# Reading an antibody interface, one candidate at a time

The target, a plasmid stabilization system protein from Verrucomicrobiota (possibly one domain of it): MKPIGVHAEAMEELADAMAFYESRAAGLGIDLQEKVDAAFARIQQSPEAWPPHKRGRFRKFFVERFPYVVFYLELPESILIVAIAHASRRPDYWTRRRVAE

The starting antibody Fv: VH: EVQLQESGPSLVKPSQTLSLTCSVTGDSVTSLAWSWIRKFPGNKLEYMGYINIDGSTGYHPSLKSRISITRDTSKNQYYLQLNSVTTEDTATYYCASGLGDVWGAGTTVTVSS VL: DIVLTQSPATLSVTPGDSVSLSCRASQSVKYFLHWYQQKSHESPRLLIKYLSVRVSGIPSRFSGSGSGTDFTLSINSVETEDFGMYFCQQSYKKIATFGGGTKLEIK

This is the structural model for those sequences.
């Protein structure tokens, strides 16, 4: 299985999302993190199994229980998580993020 | 902008109940989780407990027998009640958002006979 | 009960020095580790959330790093406004705990 890498801006999105849920109830940020980790594991196990995002090279995975979408790209030696986006955000705000080749 | 302000007595006698109020402005007291945190002489911080948006609470195990955190939506306030205080409860008491990104100014409470 | 141990207790430095503050957890808190600053006569201020993510408005000279049980707050080129207390906090449990603090003071 290829290792998971997380784009710095995606990590910031995850931290902000965890902070948001934790601000509502103690422990909700942990619950979100667990569902995101489960999403990463499923992507890592079968990176080609999930829906493509439009006509580009990105794929998406919907996070269980939370309104977040994981956008990722399979690279030759790794899988890069490019965004962890709230479902209500403007589509494709993350597509210009730099991707190491 | 959320703002928090503590109020209550600055001096409480041993064995009495310490009661503090946190007044919330800029948001509803039911929109966020809130906490009470205290700072002892010597700069040690203790997270005392929280109240979530659904009203559920959790407390530090060492305080569980004598602490209560409640809220009043009509006054937009939440409260700390600490029973049976001793001189070891002398501290600066802070209200804070559950995340800890907004804090009140703090109120110093001395427990002394 | 998760104990956070901060070291050193006091750091005496000259403005312009770069410093590292240590926080060690008694068990893994993954990346649920946060850093606060408390200057004299002020309330605590959240600097770094979730291991390494600076809160909006925090200068880039502050950075967090580490893993699991060993965490570091780094301040590159300390400024006079940085003197005060620094606390780590874990949120891996619903009841948070704080480290004992490190005092950053002028040499």

The site runs along helical target residues from M11 to R24, through the loop A25, A26 and G27, and on to helical I30, Q33 and D37. Antibody residues are marked heavy or light and numbered sequentially along each chain; unmarked residues belong to the target.

All structures and binding effects here are computed, not measured. Each candidate is made from, and compared with, the reference: the best design so far, initially the starting Fv.

## 1. Heavy I53->V

Q: Heavy I53, in CDR-H2, packs against R24 and shares a backbone hydrogen bond with it. Is predicted binding increased, decreased or unchanged by I53->V?

A: Essentially unchanged, so the reference stays. Valine keeps both interactions, which suggests that isoleucine's extra carbon contributes little.

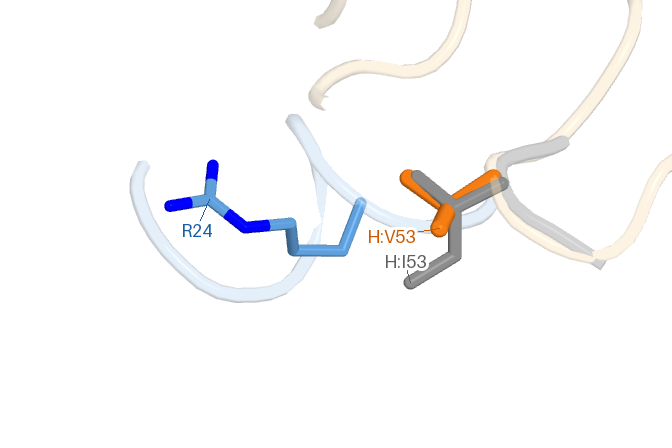
Heavy I53->V beside R24, with the old side chain gray, the new one orange and target residues blue. In every panel, a dashed line is a polar contact in that particular model; only those that persist from model to model count as bonds in the text.

## 2. Heavy N52->Q and heavy L99->W

Q: Heavy N52, in CDR-H2, touches A25 and hydrogen-bonds to the backbone of A26. Heavy L99, in CDR-H3, rests on A19. Is this candidate predicted to bind worse than the reference?

A: Yes, far worse, and it is dropped. No reliable binding pose emerges. Glutamine may overreach the hydrogen bond, or tryptophan may crowd the helix; the effects cannot be separated.

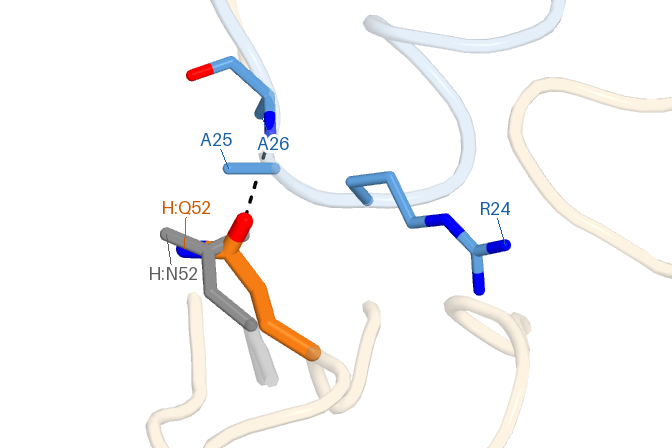
Heavy N52->Q with R24, A25 and A26.

## 3. Heavy N52->L and light Y31->L

Q: Heavy N52 holds the target loop at A25 and A26, while light Y31, in CDR-L1, lies against M18 and Q33. Is this pair predicted to harm or help the complex?

A: It is predicted to be very harmful and is discarded. The model cannot place the antibody with confidence. Leucine cannot make asparagine's side-chain hydrogen bonds, a plausible cause, though the light mutation may also contribute.

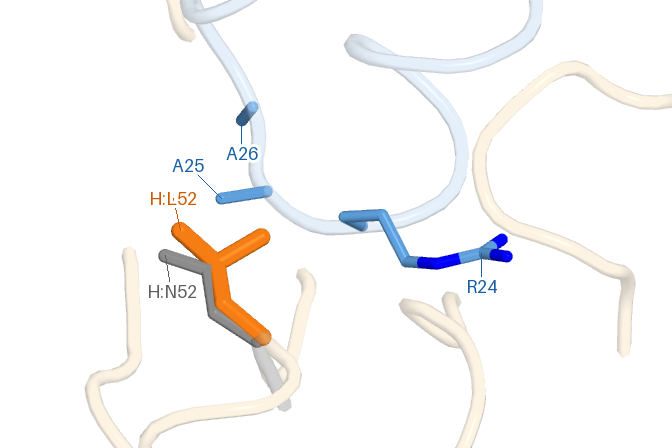
Heavy N52->L laid onto the reference pose, with R24, A25 and A26.

## 4. Heavy L32->Q

Q: Heavy L32, in CDR-H1, packs against S23. What is the predicted binding verdict on L32->Q?

A: Unfavorable: weaker binding is predicted, so leucine stays. Glutamine still touches S23, but neighboring heavy A33 loses its packing against R24. A flexible polar side chain may seat this loop less well at the end of the helix.

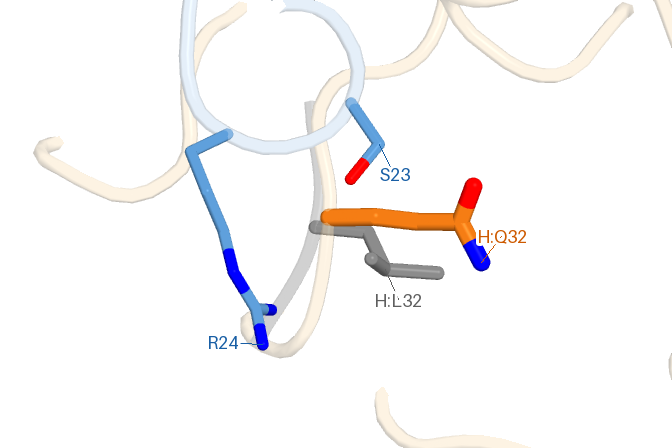
Heavy L32->Q with S23 and R24.

## 5. Light Y31->I

Q: Light Y31 contacts M18 and Q33. Classify the predicted effect of Y31->I on binding as increased, decreased or unchanged.

A: Increased, and this candidate becomes the reference. Isoleucine keeps the M18 contact and gives up Q33. Since no contact is added, the gain may come from replacing a bulky ring with a more compact side chain.

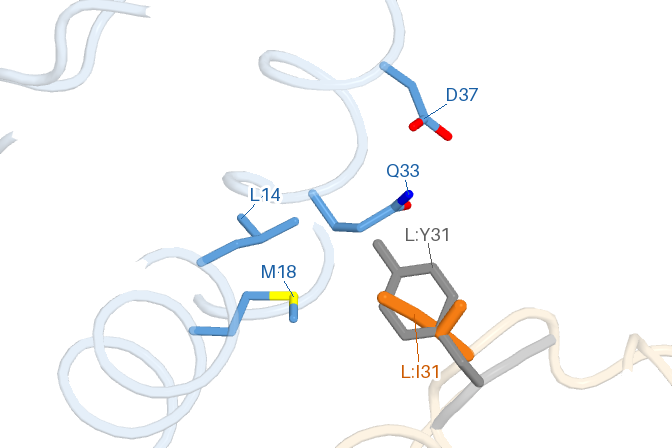
Light Y31->I with L14, M18, Q33 and D37.

## 6. Heavy L32->V and light Y50->W

Q: Heavy L32 sits against S23, and light Y50, in CDR-L2, covers A15, M18 and A19. Does this pair make a worse predicted binder than the reference?

A: Yes, much worse, and neither mutation is kept. The modelled complex has no dependable arrangement. Tryptophan could be too large for the patch tyrosine covers, or valine could support CDR-H1 poorly.

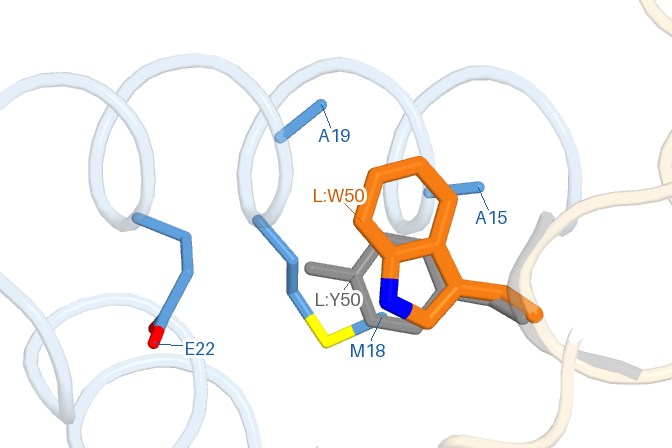
Light Y50->W with A15, M18, A19 and E22.

## 7. Light Y50->P and light S91->A

Q: Light Y50 spans A15, M18 and A19, while light S91, in CDR-L3, only grazes I30. Are these mutations expected to be harmful or helpful?

A: Strongly harmful in the prediction, so the reference stands. Proline only brushes A15 and M18, and alanine still grazes I30. Light L51 gains contacts with M11 and L14, and heavy L99 with S23, while light K49 loses A15 and light V53 loses E12. Removing the ring from the helix face is the likelier cause, but it is not tested alone.

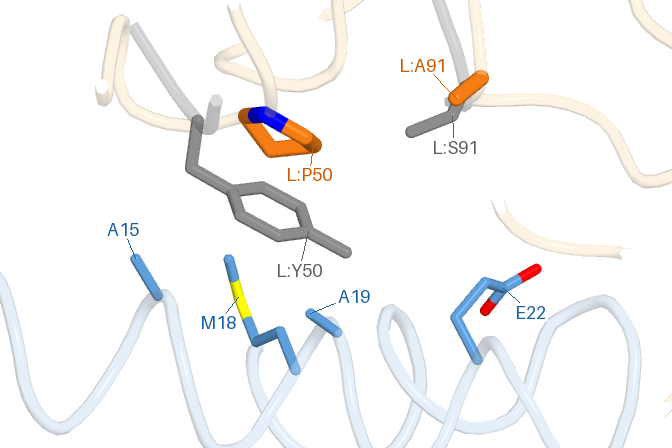
Light Y50->P and light S91->A with A15, M18, A19 and E22.

## 8. Light I31->V

Q: Light I31 packs against M18. What is the computed binding verdict on I31->V?

A: Indifferent: no real change, and isoleucine remains. Valine makes only faint contact with M18 and Q33, and light K49 loses its contact with A15. The earlier gain here therefore probably owes more to removing tyrosine than to tight packing on M18.

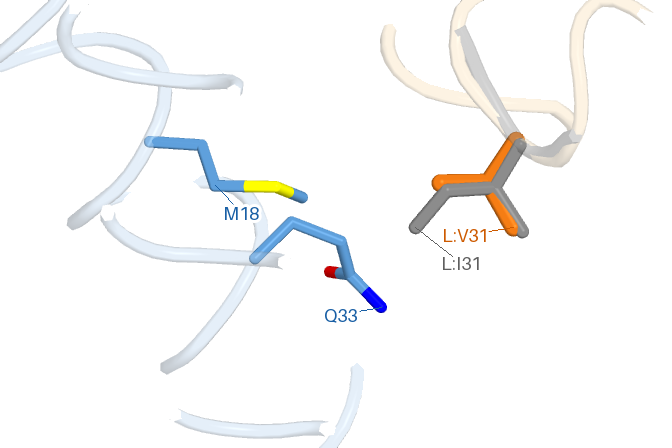
Light I31->V with M18 and Q33.

## 9. Heavy I53->L and light F32->Y

Q: Heavy I53 meets R24 through packing and a backbone hydrogen bond. Light F32, in CDR-L1, contacts M18, I30 and Q33. Does predicted binding increase, decrease or stay unchanged?

A: It decreases sharply, and the pair is dropped. No trustworthy pose is found. Both changes look conservative, but leucine branches differently from isoleucine and valine, and tyrosine adds a hydroxyl that needs room. Either could be responsible.

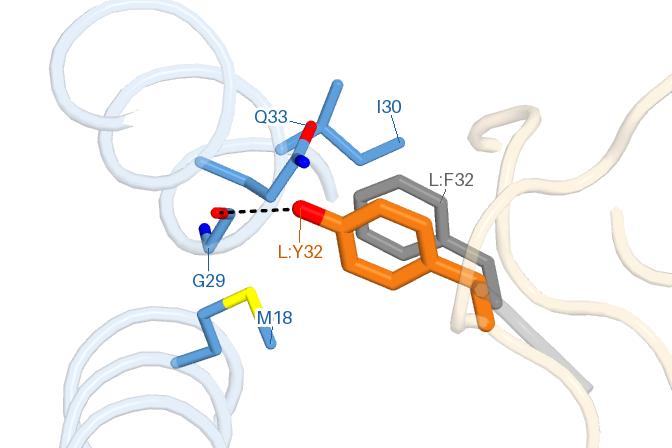
Light F32->Y with M18, G29, I30 and Q33.

## 10. Light Y50->H and light S52->M

Q: Light Y50 lies across A15, M18 and A19, whereas light S52, also in CDR-L2, has no lasting target contact. Is this candidate a worse predicted binder than the reference?

A: Yes, far worse, so it is set aside. Histidine keeps tyrosine's partners and adds a hydrogen bond to the A15 backbone, while methionine stays clear of the target. Light F32 gains G29, and light K49 loses A15. These contacts do not explain so large a drop. Histidine may be too polar for this patch, but methionine is not ruled out.

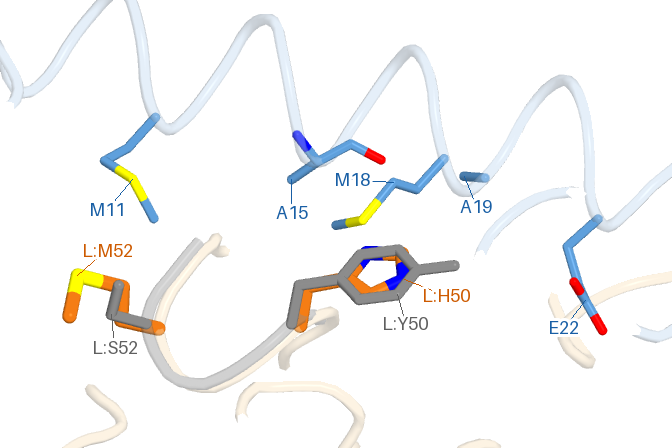
Light Y50->H and light S52->M with M11, A15, M18, A19 and E22.

## 11. Light V53->T

Q: Light V53, in CDR-L2, touches M11, E12 and A15. Is V53->T predicted to harm or help the complex?

A: Neither; it is roughly neutral in the model, and valine stays. Threonine, similar in shape but more polar, retains only A15. The M11 and E12 contacts appear to matter little.

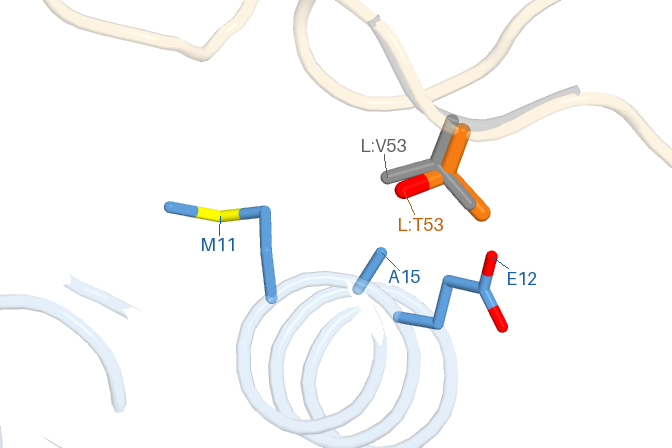
Light V53->T with M11, E12 and A15.

## 12. Heavy Y50->W

Q: Heavy Y50, in CDR-H2, packs against A26. What is the predicted binding verdict on Y50->W?

A: Unfavorable: much weaker binding is predicted, and tyrosine is retained. The antibody no longer has a well-defined position on the target. This mutation is the only change, so the loss traces to it. The larger ring system probably does not fit beside the target loop.

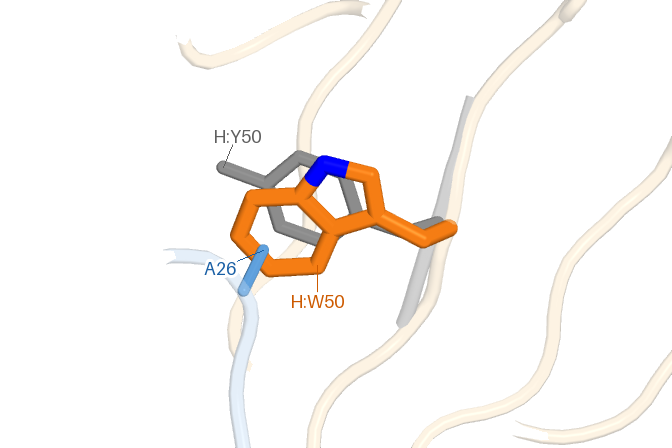
Heavy Y50->W laid onto the reference pose, with A26.

## 13. Heavy L99->A

Q: Heavy L99 rests on A19. Classify the computed effect of L99->A on binding as increased, decreased or unchanged.

A: Increased, and the new reference carries heavy A99 along with light I31. Alanine touches S23 instead of A19. A shorter side chain may let CDR-H3 settle more easily against the helix.

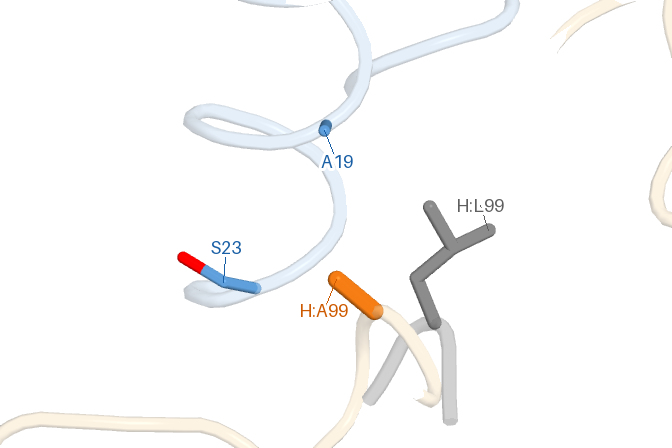
Heavy L99->A with A19 and S23.

## 14. Light V53->T with heavy A99 in place

Q: In the updated reference, light V53 still contacts M11, E12 and A15. Is the predicted binding worse after V53->T?

A: No, it is about the same, and the reference holds. Threonine now touches E12 as well as A15. A neutral result in both backgrounds suggests that this edge of the site tolerates a small polar group.

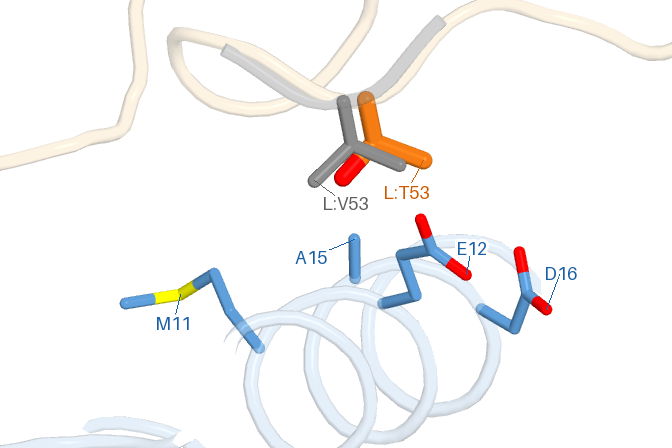
Light V53->T with M11, E12, A15 and D16.

## 15. Heavy A33->G

Q: Heavy A33, in CDR-H1, packs against R24 and shares a backbone hydrogen bond with S23. Is A33->G expected to be harmful or helpful?

A: Neither; the prediction is roughly neutral, so alanine stays. Glycine loses the R24 contact but keeps the hydrogen bond, which needs no side chain. That lost contact also seems insufficient to explain the result of heavy L32->Q.

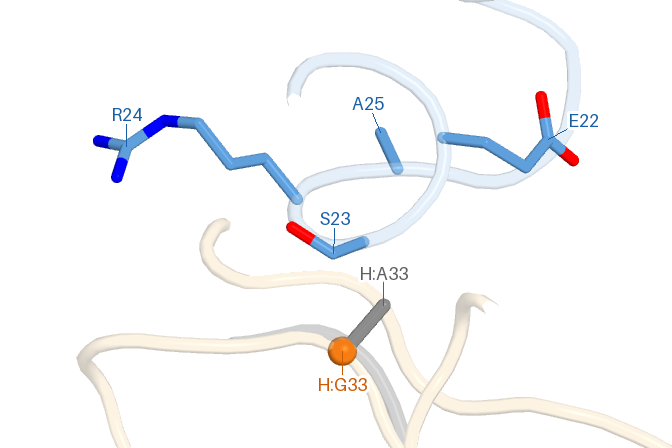
Heavy A33->G with E22, S23, R24 and A25.

## 16. Light F32->N and light A96->K

Q: Light F32 packs against M18, G29, I30 and Q33. Light A96, in CDR-L3, makes no consistent target contact. What is the predicted binding verdict on this pair?

A: Favorable: the pair is predicted to give stronger binding, and both mutations enter the reference. Asparagine hydrogen-bonds to Q33, and lysine forms a salt bridge with E22. The ring's packing disappears, as do light I31's contact with M18, light K49's with A15, and light Y50's hydrogen bond to the M18 backbone. The new polar pairings seem to outweigh these losses, though neither mutation can be credited alone.

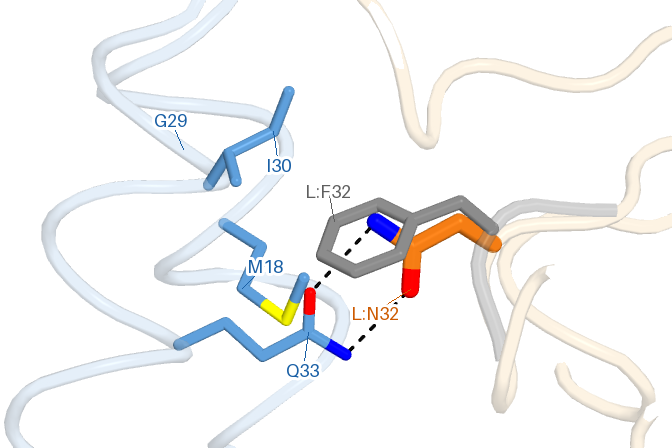
Light F32->N with M18, G29, I30 and Q33.

## 17. Heavy A99->V

Q: Heavy A99 touches S23. Is predicted binding increased, decreased or unchanged by A99->V?

A: Effectively unchanged, and alanine remains. Valine reaches A19 and E22 as well as S23, without a clear benefit. The position seems to accept either small hydrophobic residue, so leucine's drawback may be its length.

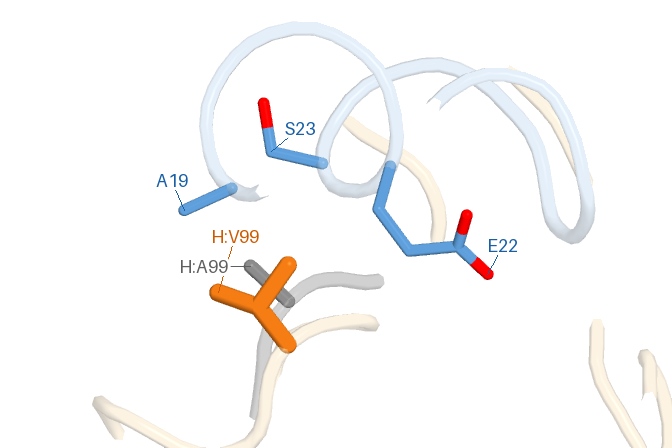
Heavy A99->V with A19, E22 and S23.

## 18. Light S52->N

Q: Light S52 has no stable contact with the target. Does S52->N make a worse predicted binder than the reference?

A: No, it binds about the same in the model, so serine stays. Asparagine only skims M11, probably too lightly to matter.

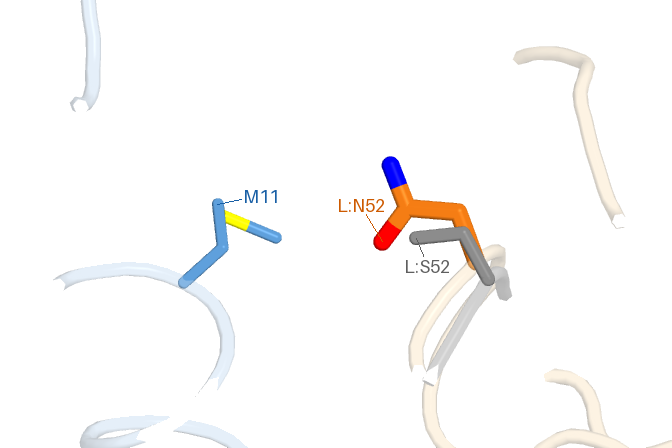
Light S52->N with M11.

## The resulting design

Candidate 16 is the best overall, carrying heavy L99->A and light Y31->I, F32->N and A96->K. It is predicted to bind far better than the starting Fv, with a confidently modelled interface.

Its sequence: VH: EVQLQESGPSLVKPSQTLSLTCSVTGDSVTSLAWSWIRKFPGNKLEYMGYINIDGSTGYHPSLKSRISITRDTSKNQYYLQLNSVTTEDTATYYCASGAGDVWGAGTTVTVSS VL: DIVLTQSPATLSVTPGDSVSLSCRASQSVKINLHWYQQKSHESPRLLIKYLSVRVSGIPSRFSGSGSGTDFTLSINSVETEDFGMYFCQQSYKKIKTFGGGTKLEIK

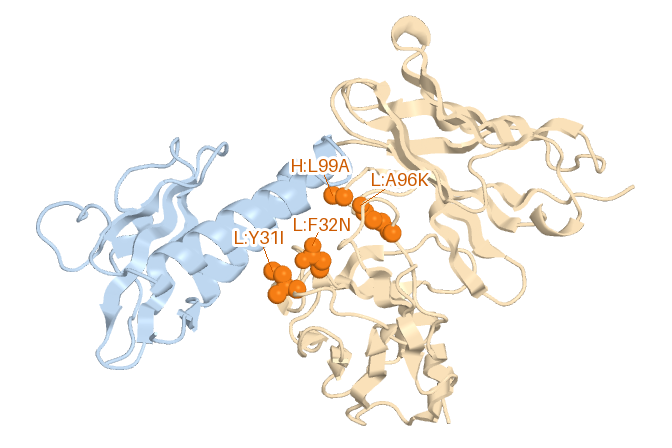
The whole final complex, with the target pale blue, the binder pale orange and side chains that differ from the start as orange spheres.

## What this target wants

On the heavy chain, the predictions favor preserving the fit around S23 to A26. Heavy A33 and I53 make backbone hydrogen bonds to S23 and R24, and tolerate glycine and valine respectively. Heavy L32 does better than glutamine, and heavy Y50 far better than tryptophan. Heavy N52 hydrogen-bonds to A26 and is safest left alone, although it is only changed in pairs. Heavy 99 suits a small hydrophobic residue, alanine or valine.

On the light chain, the predictions favor keeping Y50 over A15, M18 and A19: every candidate replacing it fares far worse, though each carries a second mutation. Light 31 suits compact isoleucine or valine, and light N32 and K96 are favored together, pairing with Q33 and E22. In the final model, light K30 and framework residue light K49 also form salt bridges with D37 and D16, while light K94 packs against A26 and G27. Light 52 tolerates asparagine and light 53 threonine, without predicted gain.

Overall, the predictions favor compact side chains at heavy 99 and light 31, with polar partners for the target's acids and amide. They argue against enlarging the rings already at the interface, or assuming that more contacts mean stronger predicted binding.